Student: The target is a bacterial ubiquitin-like domain-containing protein: MENDNGKEKADKDDNKIELEFVTTGGDLTDTFPENQPLHALKRQVMQRLGLDPSQADQFTVLRDGVELDESKKLSELGLTAGTVLFIERREVVKV

The starting binder is a nanobody, numbered sequentially along its chain: EVQLVESGGGLVQAGGSLRLSCVASGIIISGHVLAWYRQPPGNERDWVATIYKERTFYADSVKGRFTVSRDNAKNTLYLQMNSLEPEDTATYYCWDHRSQIWGQGTLVTVSS

The two are predicted to dock like this:
Amino acid sequence: MENDNGKEKADKDDNKIELEFVTTGGDLTDTFPENQPLHALKRQVMQRLGLDPSQADQFTVLRDGVELDESKKLSELGLTAGTVLFIERREVVKV
Amino acid sequence: EVQLVESGGGLVQAGGSLRLSCVASGIIISGHVLAWYRQPPGNERDWVATIYKERTFYADSVKGRFTVSRDNAKNTLYLQMNSLEPEDTATYYCWDHRSQIWGQGTLVTVSS
Repeated sequence: MENDNGKEKADKDDNKIELEFVTTGGDLTDTFPENQPLHALKRQVMQRLGLDPSQADQFTVLRDGVELDESKKLSELGLTAGTVLFIERREVVKV
Repeated sequence: EVQLVESGGGLVQAGGSLRLSCVASGIIISGHVLAWYRQPPGNERDWVATIYKERTFYADSVKGRFTVSRDNAKNTLYLQMNSLEPEDTATYYCWDHRSQIWGQGTLVTVSS
């Protein structure tokens, strides 16, 4: 099956991008599948860092202080390898 | 026991500069994610700048004019604000991501 969202190394192995997530539970640097929507990665990262993923709707994902559209796949967000993303409570960003 | 205390706000003319300080107690800020936010009168709180490890991040509206920094020996976060505009008028808050603690705020008023 073709899982190609672009033409990076494009071949058979590499639909992943290295990202660093920073949260209240700590930070996590890893590679993540580019085909996965950001909201799913948010929950995954929260769980890995000891936060309750059922509370994920209370948090948003920021790049340079700007909320990302979490319904988009990573490949659709214009991210580069090594990008730092912050998972912040929505009340910090908007209230 | 954990406290963040901002200072350095005041009245300044457009084009002027101010340096805000945020002194932490009850925590050691080394390694923390620290940020400045601001709340303009009658508006929502907006992100201004973040420092994490040796990296700094800025809202587009302040890039090139504001510089966030910290002095770990003094347990203090700074915001150097240059080329101030009336739109920068706000109460400025420091915030520690790990502890989720806000300071009390320091008012900056920029007159034209």

All the structures and effects on binding we discuss come from prediction, not from laboratory measurement.

The first step is V33M/K53R/Y58L, in the binder's CDR1 and CDR2. Would you expect it to help the nanobody engage the target?

Tutor: The starting design has no reliable placement on the target, so the old residues have no contacts to describe. No, this is predicted to hinder engagement. The variant lacks a reliable placement too, and the start remains the parent sequence, our best design so far.

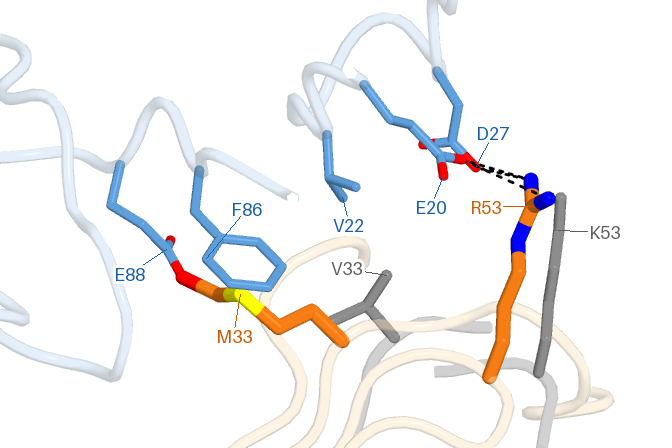
V33M and K53R are shown with target E20, V22, D27, F86 and E88, with old side chains gray, new ones orange and target residues blue. These views use one predicted model apiece and draw its polar contacts as dashes; the text counts only contacts that most of the models share.

Student: Y52F/F57D/W95H alters aromatic residues in CDR2 and CDR3. Does this variant enhance binding?

Tutor: No, it reduces predicted binding. Without a trustworthy complex, I cannot say which substitution is responsible.

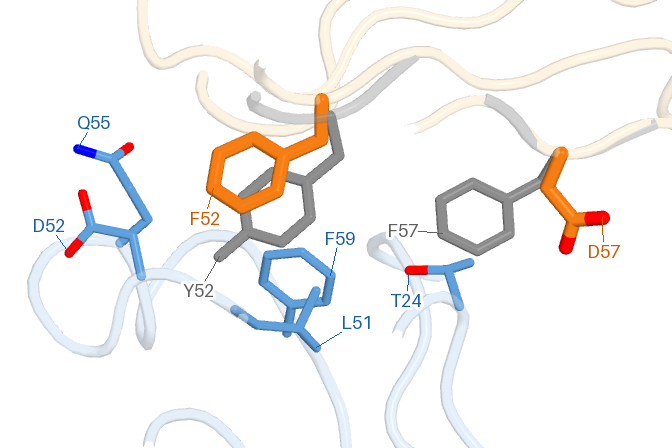
Y52F and F57D appear with target T24, L51, D52, Q55 and F59, the old binder overlaid on the new pose.

Student: Is F57E alone, putting an acid in place of a CDR2 ring, expected to raise or lower affinity?

Tutor: It is expected to lower it. The binder still finds no definite position, so contacts offer no explanation.

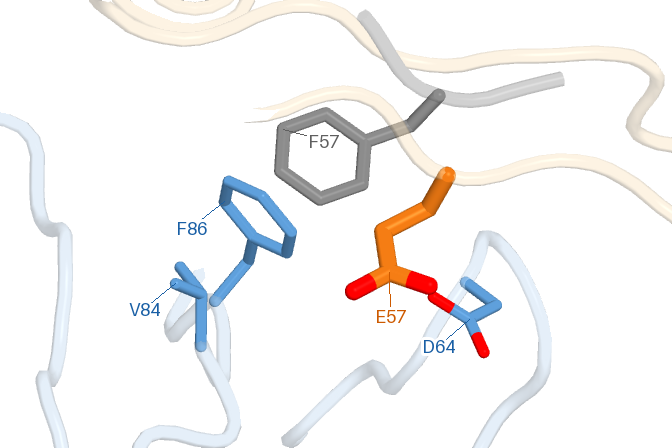
F57E is shown with target D64, V84 and F86.

Student: Does F57D, with the shorter acid, bind less or more avidly than the parent sequence?

Tutor: Less avidly, in the prediction. Neither acid at position 57 is enough to settle this binder on the target.

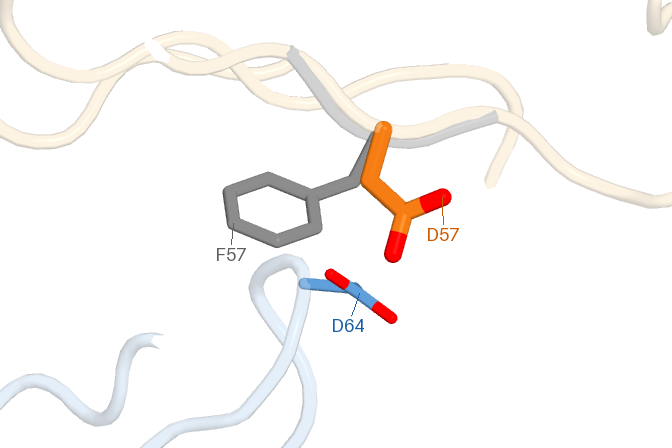
F57D appears with target D64, the old binder overlaid on the new pose.

Student: T50A/Y52G/F57I puts smaller side chains into CDR2. Would you expect that to help?

Tutor: No, it should hinder engagement. It removes hydroxyls and aromatic rings, and glycine may loosen the loop, but the placement is too uncertain to confirm any cause.

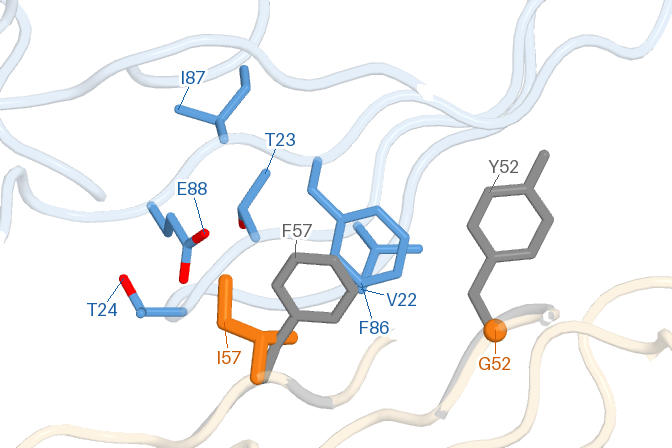
F57I and Y52G appear with target V22, T24, F86 and E88, the old binder overlaid on the new pose.

Student: Does Y52N/K53L/H97T, spanning CDR2 and CDR3, enhance binding?

Tutor: No, computed binding falls, again without a dependable view of the interface. The parent sequence is still the starting one.

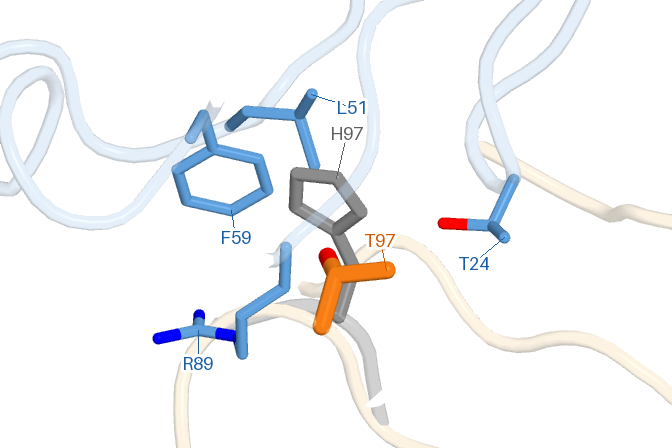
H97T appears with target T24, L51, F59 and R89, the old binder overlaid on the new pose.

Student: Is F57T, with its small polar side chain, expected to be affinity-enhancing or affinity-reducing?

Tutor: It is expected to be reducing. Like the acids, threonine leaves the docking unresolved, so there is no contact to blame.

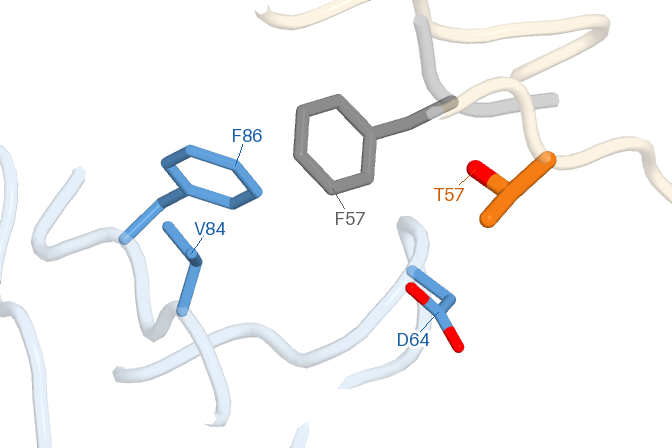
F57T is shown with target D64, V84 and F86.

Student: Does V33P, in CDR1, bind less or more avidly than the parent sequence?

Tutor: Far more avidly, according to the prediction. The nanobody now takes a well-defined position, with its P33 against target V22 and F86, both on strands. Proline offers a compact nonpolar ring that suits this hydrophobic patch. It also restricts the backbone, which may hold CDR1 in a shape that fits. This variant becomes the parent sequence.

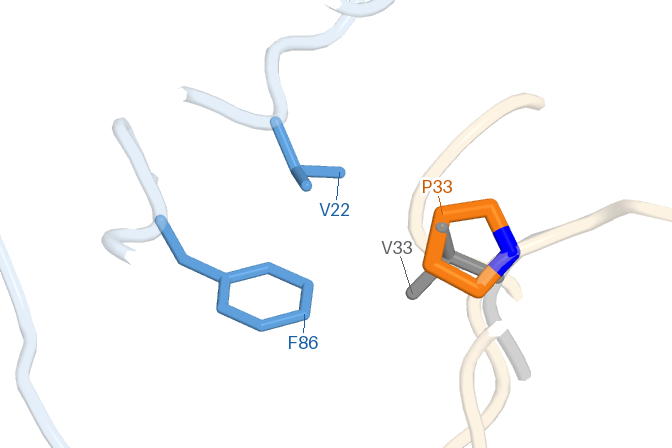
V33P is shown with target V22 and F86.

Student: In that complex, binder Y52 hydrogen-bonds to target E20 and D27, and lies against them as well as V22 and V84. Would you expect Y52F to help engagement?

Tutor: No, it is predicted to hinder it. F52 still touches E20, V22 and D27, but the hydrogen bonds and the V84 contact disappear, and binder W95 loses touch with target E88. The tyrosine hydroxyl probably matters because it gives the acids beside the hydrophobic patch a hydrogen-bond donor. Y52 stays.

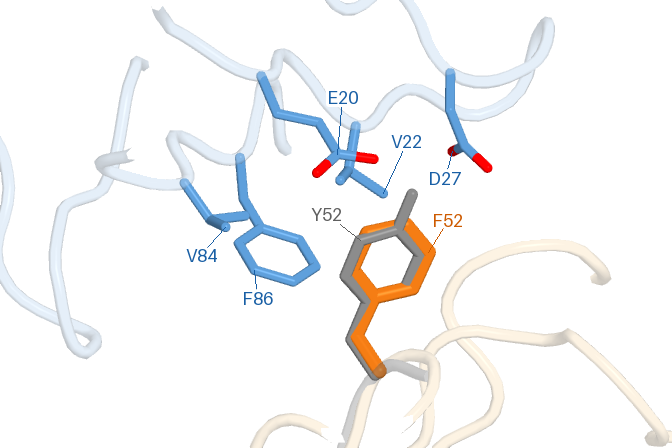
Y52F is shown with target E20, V22, D27, V84 and F86.

Student: Q100, in CDR3, rests against T24 in a target loop. Does the Q100H variant enhance binding?

Tutor: No, modelled binding is reduced. H100 also rests against T24, and the binder's framework R45 even gains a hydrogen bond to the backbone of target E91. The contacts do not explain this result, and the substitution is dropped.

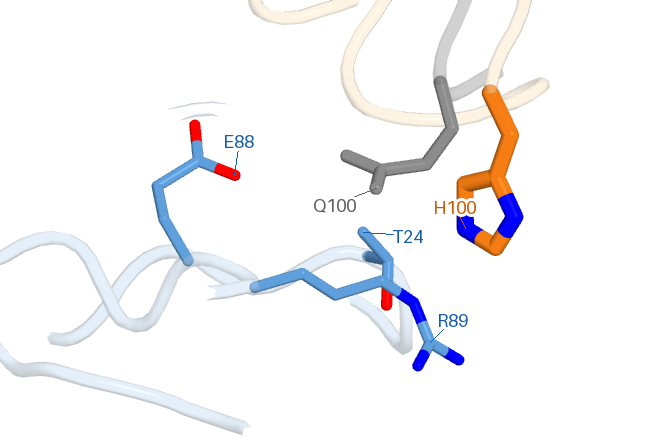
Q100H is shown with target T24, E88 and R89.

Student: Next is K53R/F57E/Q100T. Binder K53 forms a salt bridge with target E20, while F57 touches target V84 and Q100 touches T24. Is this expected to raise or lower affinity?

Tutor: It is expected to raise it, and all three substitutions enter the parent sequence. The binder shifts on the target. R53 keeps the bridge to E20, T100 meets target V92, and E57 lies against target D64 despite their like charges. Binder R55 gains a salt bridge with D64, binder T50 also reaches D64, and framework W47 meets target V66. In exchange, binder P33, Y37 and T50 lose V22, V92 and F86, respectively.

The benefit may come from the new arrangement as a whole, and no single substitution can take the credit. F57E alone is unfavorable in the starting sequence, so this is no evidence that an acid belongs beside D64.

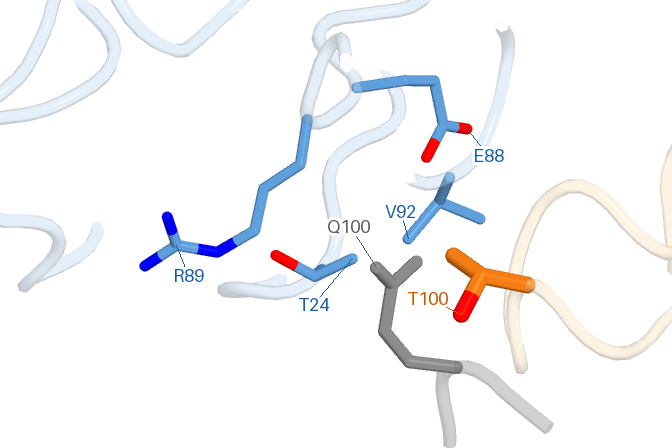
Q100T is shown with target T24, E88, R89 and V92.

Student: H97, in CDR3, touches target F86 and hydrogen-bonds to target E88. Does H97Y bind less or more avidly than the parent sequence?

Tutor: More avidly, as modelled, so it is carried forward. Y97 gives up the bond to E88 but stays against F86, touches target D64 and hydrogen-bonds to its backbone. The longer side chain plausibly lets the ring cover F86 while the hydroxyl reaches the neighboring loop.

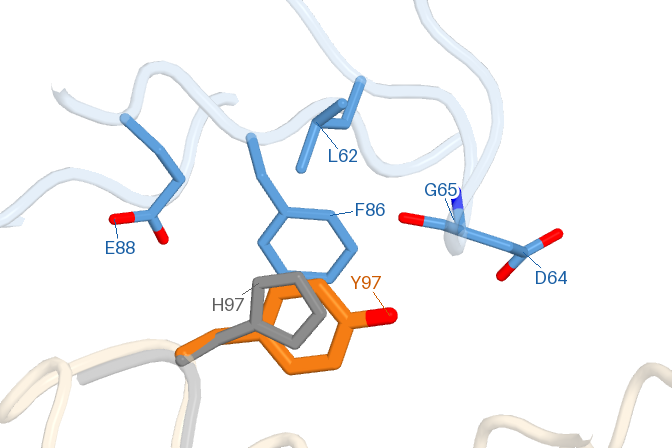
H97Y is shown with target L62, D64, G65, F86 and E88.

Student: Now take Y52L/E57Y/W95Y. Binder Y52 currently bonds to target E20 and touches V84, E57 sits by D64, and W95 lies against target E88, V92 and V93. Would you expect this step to help?

Tutor: No, it should hinder engagement severely, and the prediction no longer places the binder reliably. Losing the Y52 hydroxyl fits what Y52F shows, and a smaller ring at 95 may cover the target's helical valines less well. Those effects cannot be separated from each other or from E57Y. The parent sequence stands.

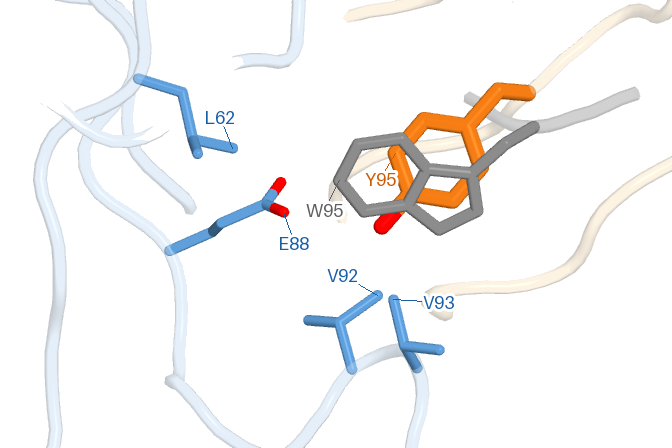
W95Y is shown with target L62, E88, V92 and V93.

Student: Since the shift, binder P33 touches just target F86. Does P33V, restoring the original residue, enhance binding?

Tutor: No, it sharply reduces predicted binding, and the well-defined complex is lost. This isolates proline's importance even with the later substitutions present. Valine is nonpolar too, so I infer that proline's shape or backbone constraint matters more than hydrophobicity alone. P33 is kept.

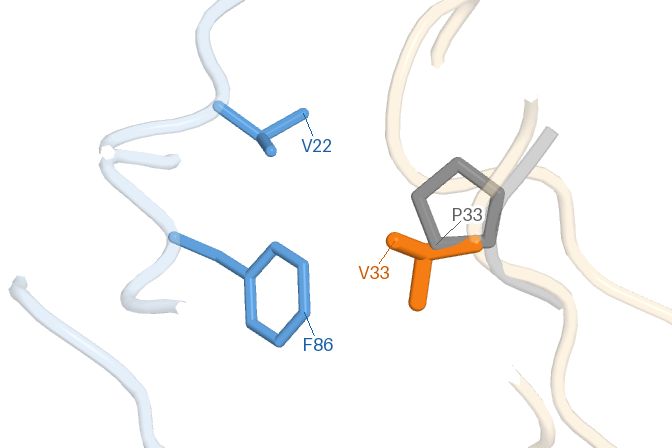
P33V is shown with target V22 and F86.

Student: Binder Y97 lies against target D64 and F86 and bonds to the D64 backbone. Is Y97F expected to be affinity-enhancing or affinity-reducing?

Tutor: It is expected to be reducing. F97 keeps the same neighbors but cannot make the hydrogen bond. Binder Y37 and T50 gain hydrogen bonds to the backbone of target G65 and D64, respectively, while W95 loses target V92. The gains apparently do not compensate, which suggests that the hydroxyl is useful. Y97 remains.

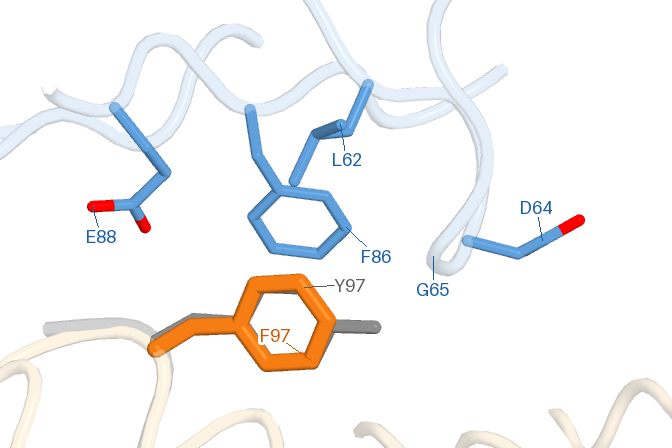
Y97F is shown with target L62, D64, G65, F86 and E88.

Student: P33V/E57F/Y97L replaces the proline on target F86, the acid beside D64 and the tyrosine touching both. Does it bind less or more avidly than the parent sequence?

Tutor: Far less avidly, by the prediction, so it is set aside. The binder moves: V33 meets target V22, F57 meets V84 and F86, and L97 meets T23, T24 and E88. Other contacts form, including a hydrogen bond from binder Y37 to E88, but R53 loses its bridge to E20, and W47 and T50 lose V66 and D64. Removing P33 and the Y97 hydroxyl is each unfavorable alone, so both may contribute here.

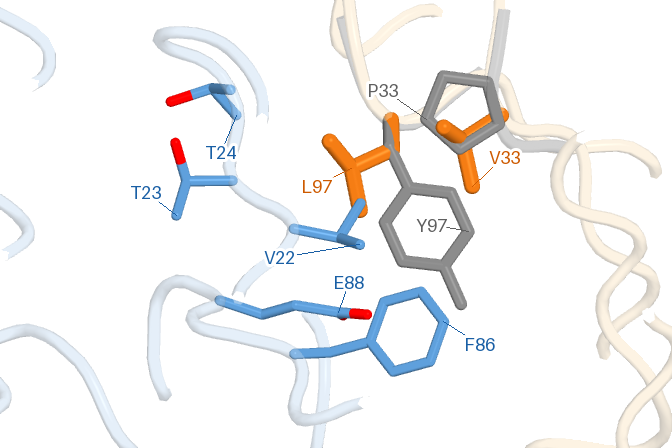
Y97L and P33V appear with target V22, T23, T24, F86 and E88, the old binder overlaid on the new pose.

Student: In CDR2, T50 touches target D64, and R53 and R55 form salt bridges with E20 and D64. Would you expect T50M/R53Q/R55D to help engagement?

Tutor: No, it is predicted to hinder it greatly, leaving no dependable placement. The likely trouble is charge, since the loop loses positive side chains and gains a negative one while facing target acids. Methionine might also crowd D64, but this step isolates none of these effects. The parent sequence is unchanged.

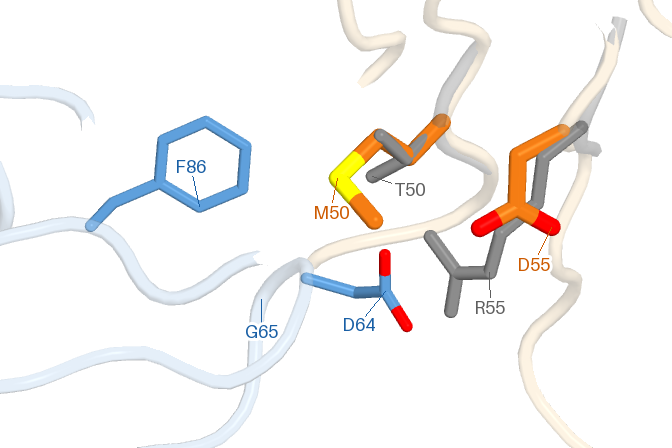
T50M and R55D appear with target D64, G65 and F86, the variant overlaid on the earlier design's pose.

Student: R55W changes only the binder arginine paired with target D64. Does it enhance binding?

Tutor: No, computed binding drops steeply, and the binder's position becomes uncertain. Tryptophan cannot form the salt bridge, which suggests that this pairing helps anchor the complex, although the bulky ring may also fit poorly. R55 stays.

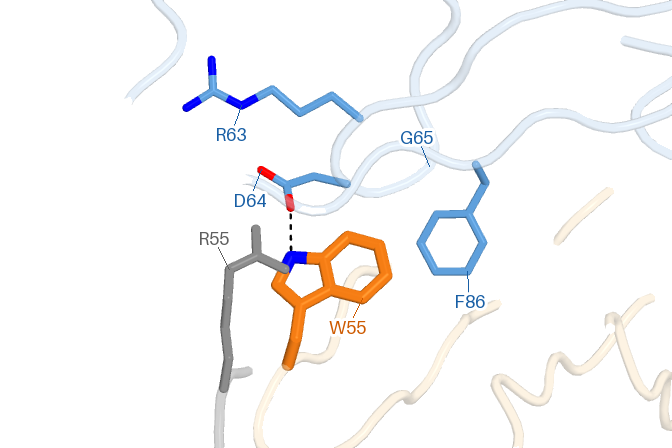
R55W is shown with target R63, D64, G65 and F86.

Student: Which design comes out best overall?

Tutor: The one carrying V33P/K53R/F57E/H97Y/Q100T, which has a confidently modelled interface and is predicted to bind far better than the start: EVQLVESGGGLVQAGGSLRLSCVASGIIISGHPLAWYRQPPGNERDWVATIYRERTEYADSVKGRFTVSRDNAKNTLYLQMNSLEPEDTATYYCWDYRSTIWGQGTLVTVSS

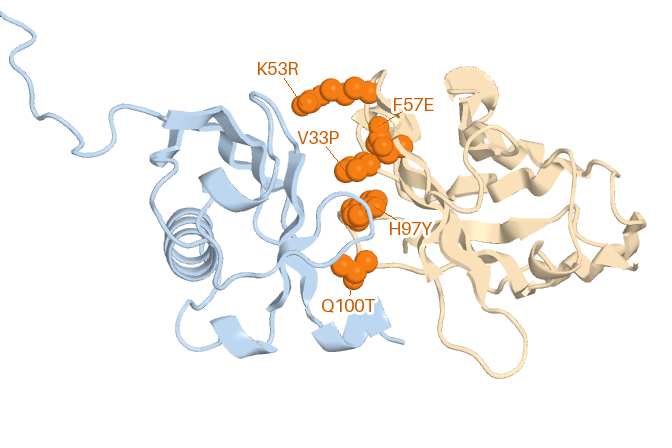
The whole final complex shows the target in pale blue and the binder in pale orange, with side chains that differ from the start as orange spheres.

Student: So what does this target want from a binder?

Tutor: The predictions favor covering its hydrophobic strand residues while giving the surrounding acids polar or positive partners. Single substitutions give the clearest support to four binder positions: proline at 33 against target F86, tyrosine at 52 bonding to E20, arginine at 55 pairing with D64, and tyrosine at 97 spanning F86 and the D64 backbone.

Other roles rest mainly on the modelled contacts. Binder R53 pairs with target E20, and binder R98 pairs with D27 while touching V22. Framework W47 covers the target loop from D64 to V66. Near the target's C terminus, binder W95 lies on E88, V92 and V93, T100 touches V92, and framework W102 bonds to the V92 backbone and joins R45 against target V95.

The predictions argue against returning position 33 to valine, stripping the hydroxyl from Y52 or Y97, or trading CDR2's positive charges for neutral or acidic side chains. E57 is tolerated beside D64 in this combination, but nothing shows that the target prefers it.